The target was a YqcC family protein from Pseudomonadota: MRHREEIILQITDAIEGELRRLELWELHTPAPEALLSEQPFCFDTLTFTQWLQWIFLVRVRKTITNGLPLPTRSDIHPLAEHVFADLDFDSAALLKSIKRFDRAISQSPDDTGSP

The starting binder was a nanobody (VHH) of 126 residues: QVQLVESGGGLVQAGGSLRLSCAASGRTSSLVRVGWFRQAPGKEREIVGAIDLLVSIIYYADSVRGRVTISRDYAQNTVYLQMNSLKPEDTAVYYCAASTNIDSVLVLLPETVDYWGQGTQVTVSS

Backbone model:
Amino acid sequence: MRHREEIILQITDAIEGELRRLELWELHTPAPEALLSEQPFCFDTLTFTQWLQWIFLVRVRKTITNGLPLPTRSDIHPLAEHVFADLDFDSAALLKSIKRFDRAISQSPDDTGSP
Amino acid sequence: QVQLVESGGGLVQAGGSLRLSCAASGRTSSLVRVGWFRQAPGKEREIVGAIDLLVSIIYYADSVRGRVTISRDYAQNTVYLQMNSLKPEDTAVYYCAASTNIDSVLVLLPETVDYWGQGTQVTVSS
């Protein structure tokens, strides 16, 4: 596993940790039809934090554990910031972790020479 | 029931640029990821890059990183592939591809593609 992939997995653990600390981590999966939303971020069926848990974190971890290439750019933080502005919970650490994810994905992997 | 139509292919000199377009029509609201694949003669079809329509996540293959940009026009249901500093090894048929599968990995895998375009030829001469 490359060092960058290890950092990204640590960030996914931090995001999960914040979801658990905020009591937003669910024990039971949504109904299967909720996971097949026709809207961006499944807004018609899932909350944004449910999307983080059941879609986003699953995709990131699966991509890394299957040895598949990571994305080159990510810009999730502005949407998260917008969504959380209307919610009354302590979102600062969760937002920071999402921003760390965007930065880790968007960093160039070529600054140390050949990977 | 989505249709994808590529345009913008052609003959270009090495070092030149081309912009490919992928226009989507039909039930486009179901699309979650759109990308570009290419297939050179005698080679397997390979990903060039992809953009997630749900979140701002973009992937570029290593072979084209730094030379291509994927962008979208929401009003036109169109995804663009801008290719710069073209090399003879970029010669291939370029296919637009789209997926409706939201529970897949972050990269657009060929086996998860629900819709393929017809392809547009790009030829880079030396």

The site combined a largely helical surface of the target, including W51, F56, R59, V60, K62 and T63, with a loop at S37 to F41 and a stretch from L68 to I76 containing a short strand. At the start, the binder's CDR2 paired its backbone with target T72, R73 and D75 and set hydrophobic side chains against F41, W51 and P71. Its CDR3 covered the target's helix around R59 and T63, along with nearby L68.

Every structure and binding effect described here was computed, and none was measured. Residues are numbered sequentially along each chain, not by an antibody scheme. Each variant was made from the incumbent, the best design up to that point, and compared with it.

## L to H at position 106

As a variant of the starting design, L to H at position 106 was predicted to be a far weaker binder. This CDR3 leucine had nestled among target R59, V60, T63 and P71, with a backbone hydrogen bond to T63. The histidine variant could not be placed reliably on the target. A flat, polar ring probably made a poor substitute for an aliphatic group in this niche.

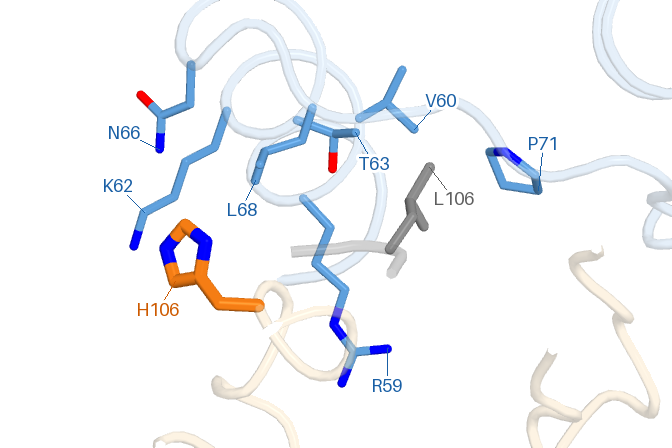
L (gray) to H (orange) at position 106, overlaid on the earlier pose, with target residues including R59, V60, T63 and P71 in blue. These views use one predicted model apiece and draw its polar contacts as dashes; the discussion ignores those that don't recur across predictions.

## V to S at position 55

In our computational screen, V to S at position 55 was predicted to weaken binding. The CDR2 valine had rested against the target's aromatic F41 and W51. No dependable binding arrangement emerged with serine, whose small, polar side chain presumably offered those rings too little hydrophobic surface.

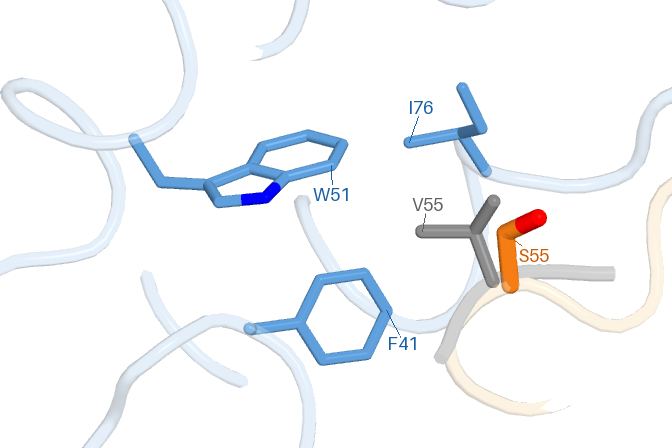
V to S at position 55, overlaid on the earlier pose, with target F41, W51 and I76.

## S to V at position 104

For S to V at position 104, the prediction was much poorer binding. The CDR3 serine had only grazed target R59, and with valine the binder's placement became uncertain. So marginal a contact did not explain the size of the loss, which may have reflected a change in loop shape.

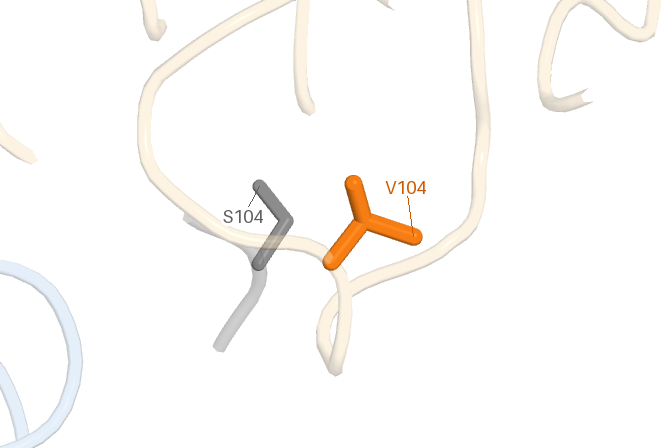
S to V at position 104, with no target residue close enough to be drawn.

## V to Y at position 107

Relative to the incumbent, V to Y at position 107 was modelled as a weaker binder. The valine, in CDR3, had leaned on target L68. The variant gave no trustworthy complex, so it was only an inference that tyrosine's large ring fitted this spot less well than a compact aliphatic group.

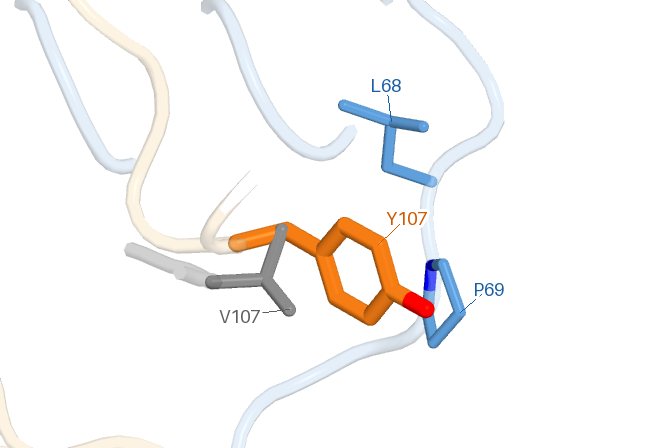
V to Y at position 107, with target L68 and P69.

## S to L at position 104

The screen predicted that S to L at position 104 would greatly weaken binding. Serine's light touch on target R59 was again little to lose, yet the variant had no well-defined position on the target. Leucine lacks valine's branch next to the backbone, so added bulk or lost polarity seemed a likelier shared cause than that branching.

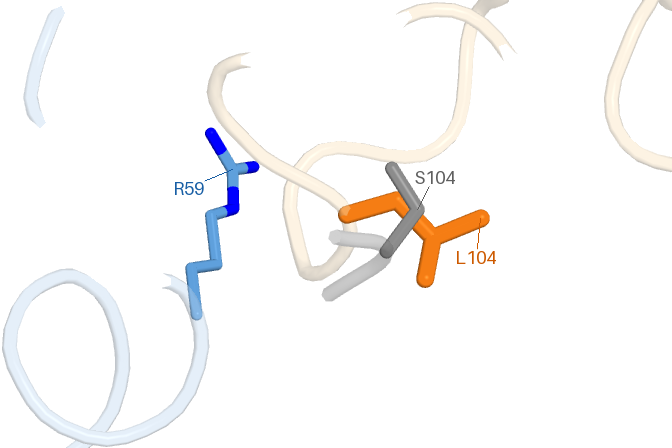
S to L at position 104, overlaid on the earlier pose, with target R59.

## L to R at position 54

With L to R at position 54, the design was expected to bind better, and it became the incumbent. The CDR2 leucine had lain against target P40. Arginine instead ran along target E38 and hydrogen-bonded to the backbone of S37 and E38, while its own backbone bonded to that of F41. Its long side chain, rich in hydrogen-bond donors, plausibly suited the loop's exposed carbonyls.

Elsewhere, binder R27 gained a salt bridge with target E38, and binder I58 added contacts with T72 and R73. Binder Y60 and R65 lost their packing against target T72 and P109, respectively.

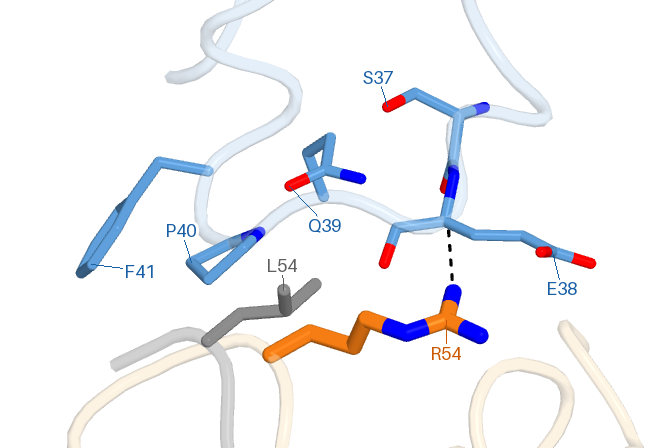
L to R at position 54, with the target loop from S37 to F41.

## V to P at position 105

Against the new incumbent, V to P at position 105 was computed to be a much weaker binder. This CDR3 valine had contacted target K62, T63 and L68, whereas the proline variant could not be positioned with confidence. Proline restricts the backbone and removes its amide hydrogen, either of which could have distorted the loop carrying binder L106.

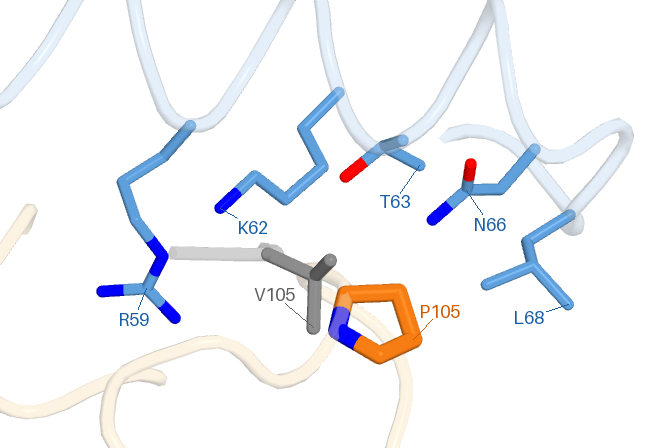
V to P at position 105, with target residues including K62, T63 and L68.

## S to D at position 104

In the screen, S to D at position 104 was predicted to weaken binding. Where serine had brushed target R59, aspartate met V58 and K62 and formed a salt bridge with K62. Binder R65 also gained contacts with target Q107 and P109. These additions did not explain the decline. Valine, leucine and aspartate are all larger than serine, which suggested that the loop needed a small residue here.

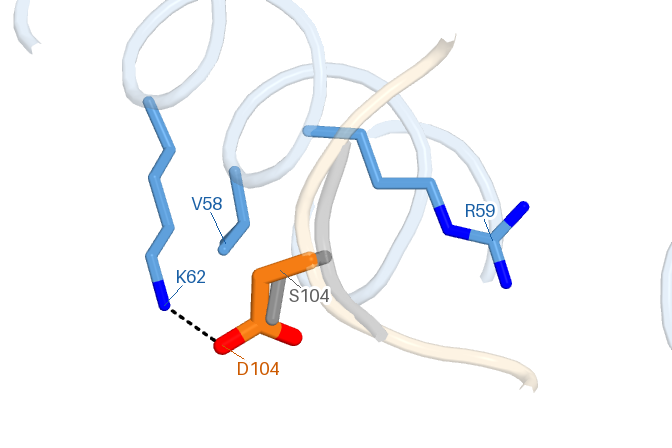
S to D at position 104, with target V58, R59 and K62.

## R to K at position 54

For R to K at position 54, the computed result was poorer binding. Lysine kept the hydrogen bond to the target's S37 backbone and found contacts with W51 and R59, but lost arginine's bonds to E38 and F41. Also gone were binder R27's salt bridge with E38, binder V55's contact with F41 and binder S56's backbone bond with D75. Positive charge alone apparently could not replace arginine's broad guanidinium group.

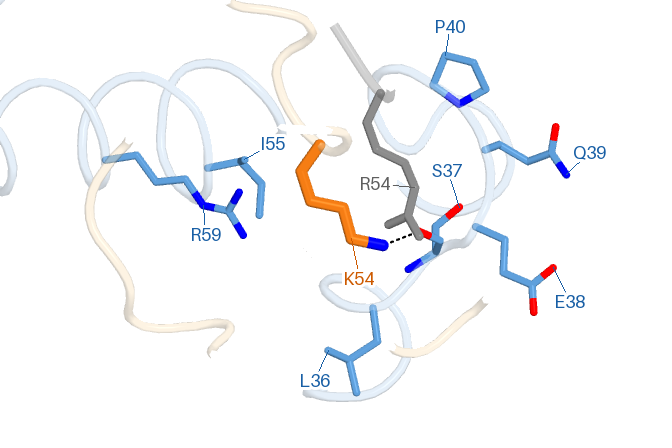
R to K at position 54, with target L36 to P40, I55 and R59.

## L to W at position 109

As a variant of the incumbent, L to W at position 109 was predicted to be a far weaker binder. Like binder V105 and V107, this CDR3 leucine had sat against target L68. No reliable complex was obtained with tryptophan, whose rigid indole may have been too large for that aliphatic cluster.

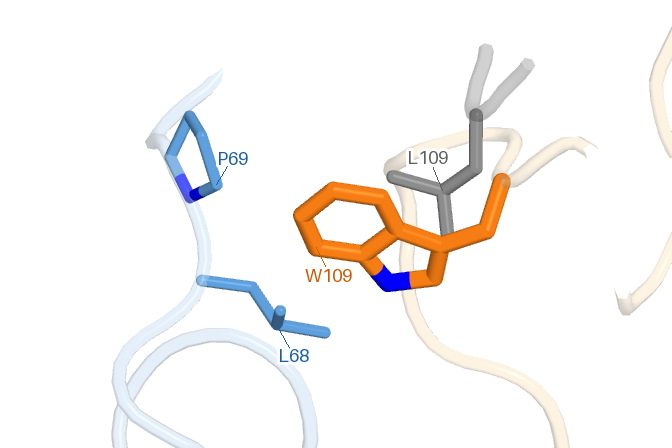
L to W at position 109, with target L68 and P69.

## D to Q at position 52

Our screen predicted that D to Q at position 52 would sharply weaken binding. This CDR2 aspartate had formed a salt bridge with target R59 in the starting design, although in the incumbent it hardly reached that residue. The glutamine variant's binding mode was unresolved. The negative charge may have eased repulsion between binder R33 and target R59, or supported the loop, but the faint contact alone did not account for the loss.

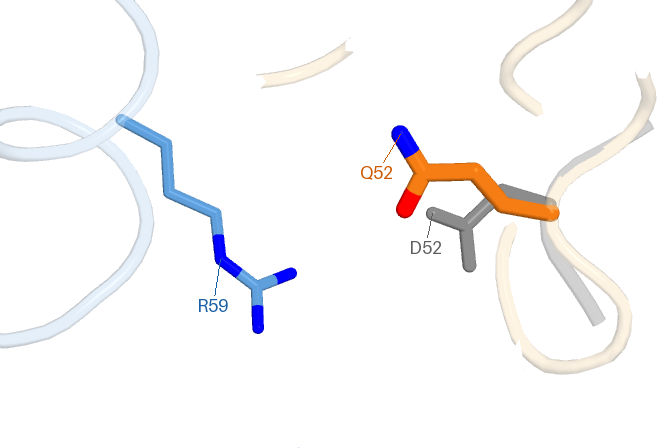
D to Q at position 52, with target R59.

## I to T at position 58

With I to T at position 58, the design was expected to bind much less well. The CDR2 isoleucine had paired its backbone with target T72 and R73 and also rested against R73. Threonine could in principle make the same backbone bonds, but the variant found no convincing placement. The larger hydrophobic side chain may have shielded and steadied the pairing.

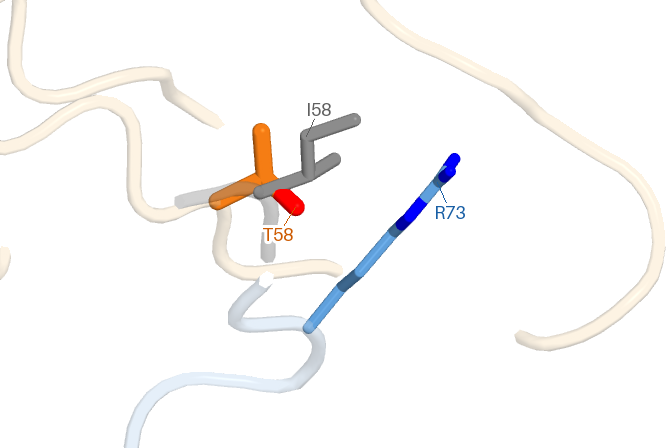
I to T at position 58, with target R73.

## I to M at position 57

Compared with the incumbent, I to M at position 57 was modelled as a stronger binder, and it was carried forward alongside R54. The CDR2 isoleucine had touched target P71, S74 and I76. Methionine retained these and also reached target F56 and F101. Its longer, flexible side chain seemed to extend further into the hydrophobic pocket, where sulfur can interact favorably with aromatic rings.

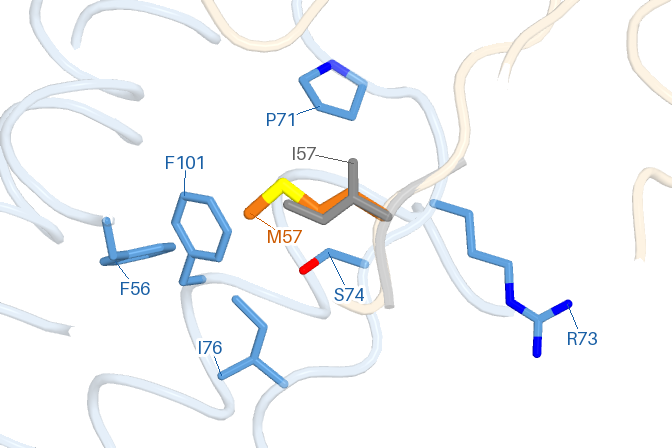
I to M at position 57, with target residues including F56, P71, I76 and F101.

## V to M at position 55

In the screen, V to M at position 55 was predicted to strengthen binding, and the mutation joined R54 and M57 in the incumbent. Valine had contacted target F41 and W51, while methionine contacted W51 and F56. Binder S56 stopped packing against target D75. Taken with the serine result, this suggested that the position needed a hydrophobic side chain and benefited from one long enough to reach F56.

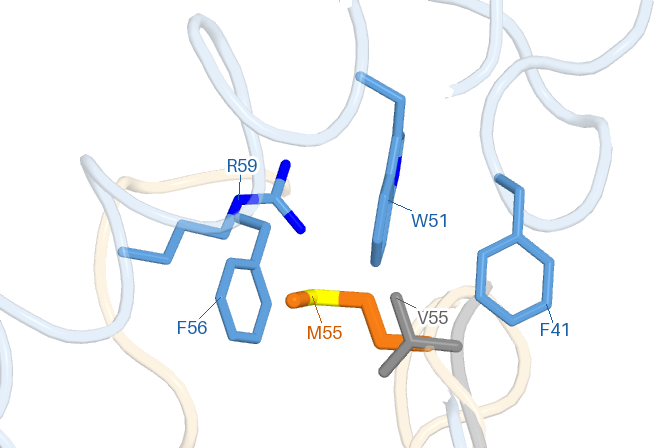
V to M at position 55, with target F41, W51, F56 and R59.

## S to T at position 29

For S to T at position 29, predicted binding was about the same, so the incumbent stayed. This CDR1 serine had hydrogen-bonded to target E38. Threonine, which also carries a hydroxyl, preserved the bond and added some packing against E38, while binder S56 gained contact with target F41. The extra contacts brought no evident benefit.

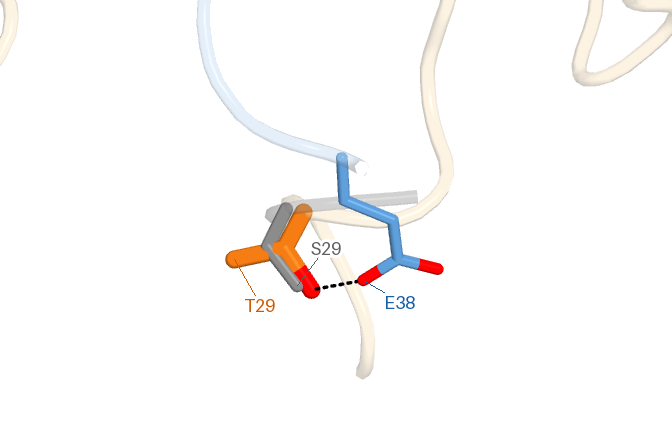
S to T at position 29, with target E38.

## S to E at position 29

As a variant of the incumbent, S to E at position 29 was computed to be a roughly equal binder and was not kept. The hydrogen bond to target E38 gave way to two negative charges lying close together. That this cost so little suggested a peripheral position, where water could screen the repulsion.

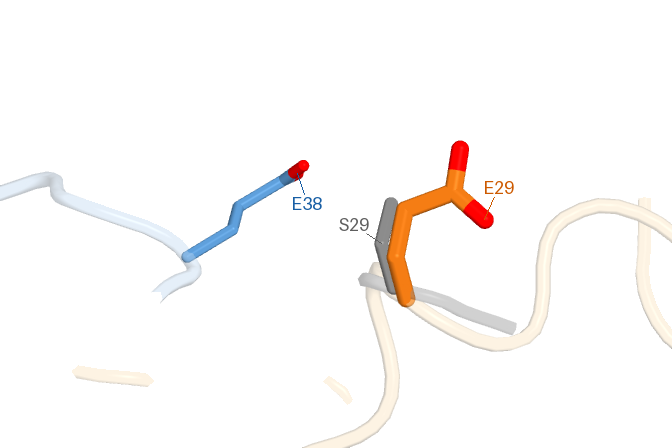
S to E at position 29, with target E38.

## R to Y at position 54

The screen predicted that R to Y at position 54 would greatly weaken binding. Tyrosine kept the backbone bond with target F41, but gave up arginine's contacts with S37, E38 and P40. It instead hydrogen-bonded to the target's L35 backbone and lay against C42, I55 and R59. As with lysine, binder R27 lost its salt bridge with E38, suggesting that arginine supported a wider polar network around this loop.

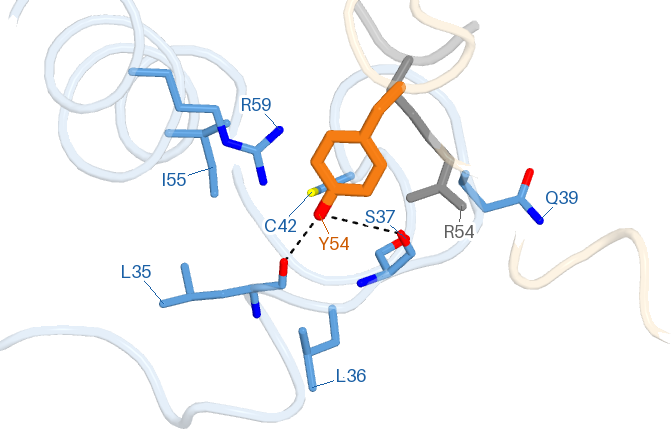
R to Y at position 54, with target residues including L35, S37, C42, I55 and R59.

## The overall best design

The best design combined L to R at position 54, V to M at position 55 and I to M at position 57, all in CDR2. It was predicted to bind far better than the starting nanobody, and its interface was modelled with confidence.

Its sequence was: QVQLVESGGGLVQAGGSLRLSCAASGRTSSLVRVGWFRQAPGKEREIVGAIDLRMSMIYYADSVRGRVTISRDYAQNTVYLQMNSLKPEDTAVYYCAASTNIDSVLVLLPETVDYWGQGTQVTVSS

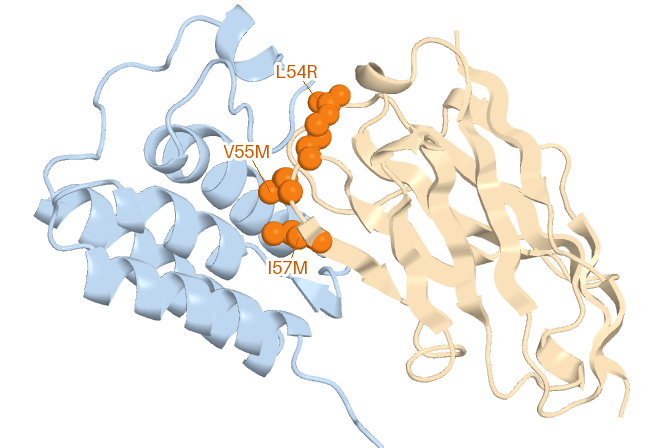
The whole final complex, with the target in pale blue, the binder in pale orange and the side chains changed from the start as orange spheres.

## What the predictions favored

In CDR2, the predictions favored arginine at position 54, hydrogen-bonding to the backbone of target S37 and E38, over leucine, lysine or tyrosine. At positions 55 and 57 they favored long, flexible hydrophobic side chains, with the methionines together reaching target W51, F56 and F101. They also supported keeping binder D52 near target R59, and binder I58 where the backbone paired with T72 and R73.

In CDR3, the preference was for the existing aliphatic residues: binder L106 between the target's helix and P71, and binder V105, V107 and L109 around target L68. Position 104 fared best as serine despite its slight contact, whereas position 29 in CDR1 tolerated both threonine and glutamate.

The changes to avoid, by these predictions, were polar replacements at binder positions 55, 58 and 106, large aromatics at 107 and 109, proline at 105, larger residues at 104 and loss of the aspartate at 52.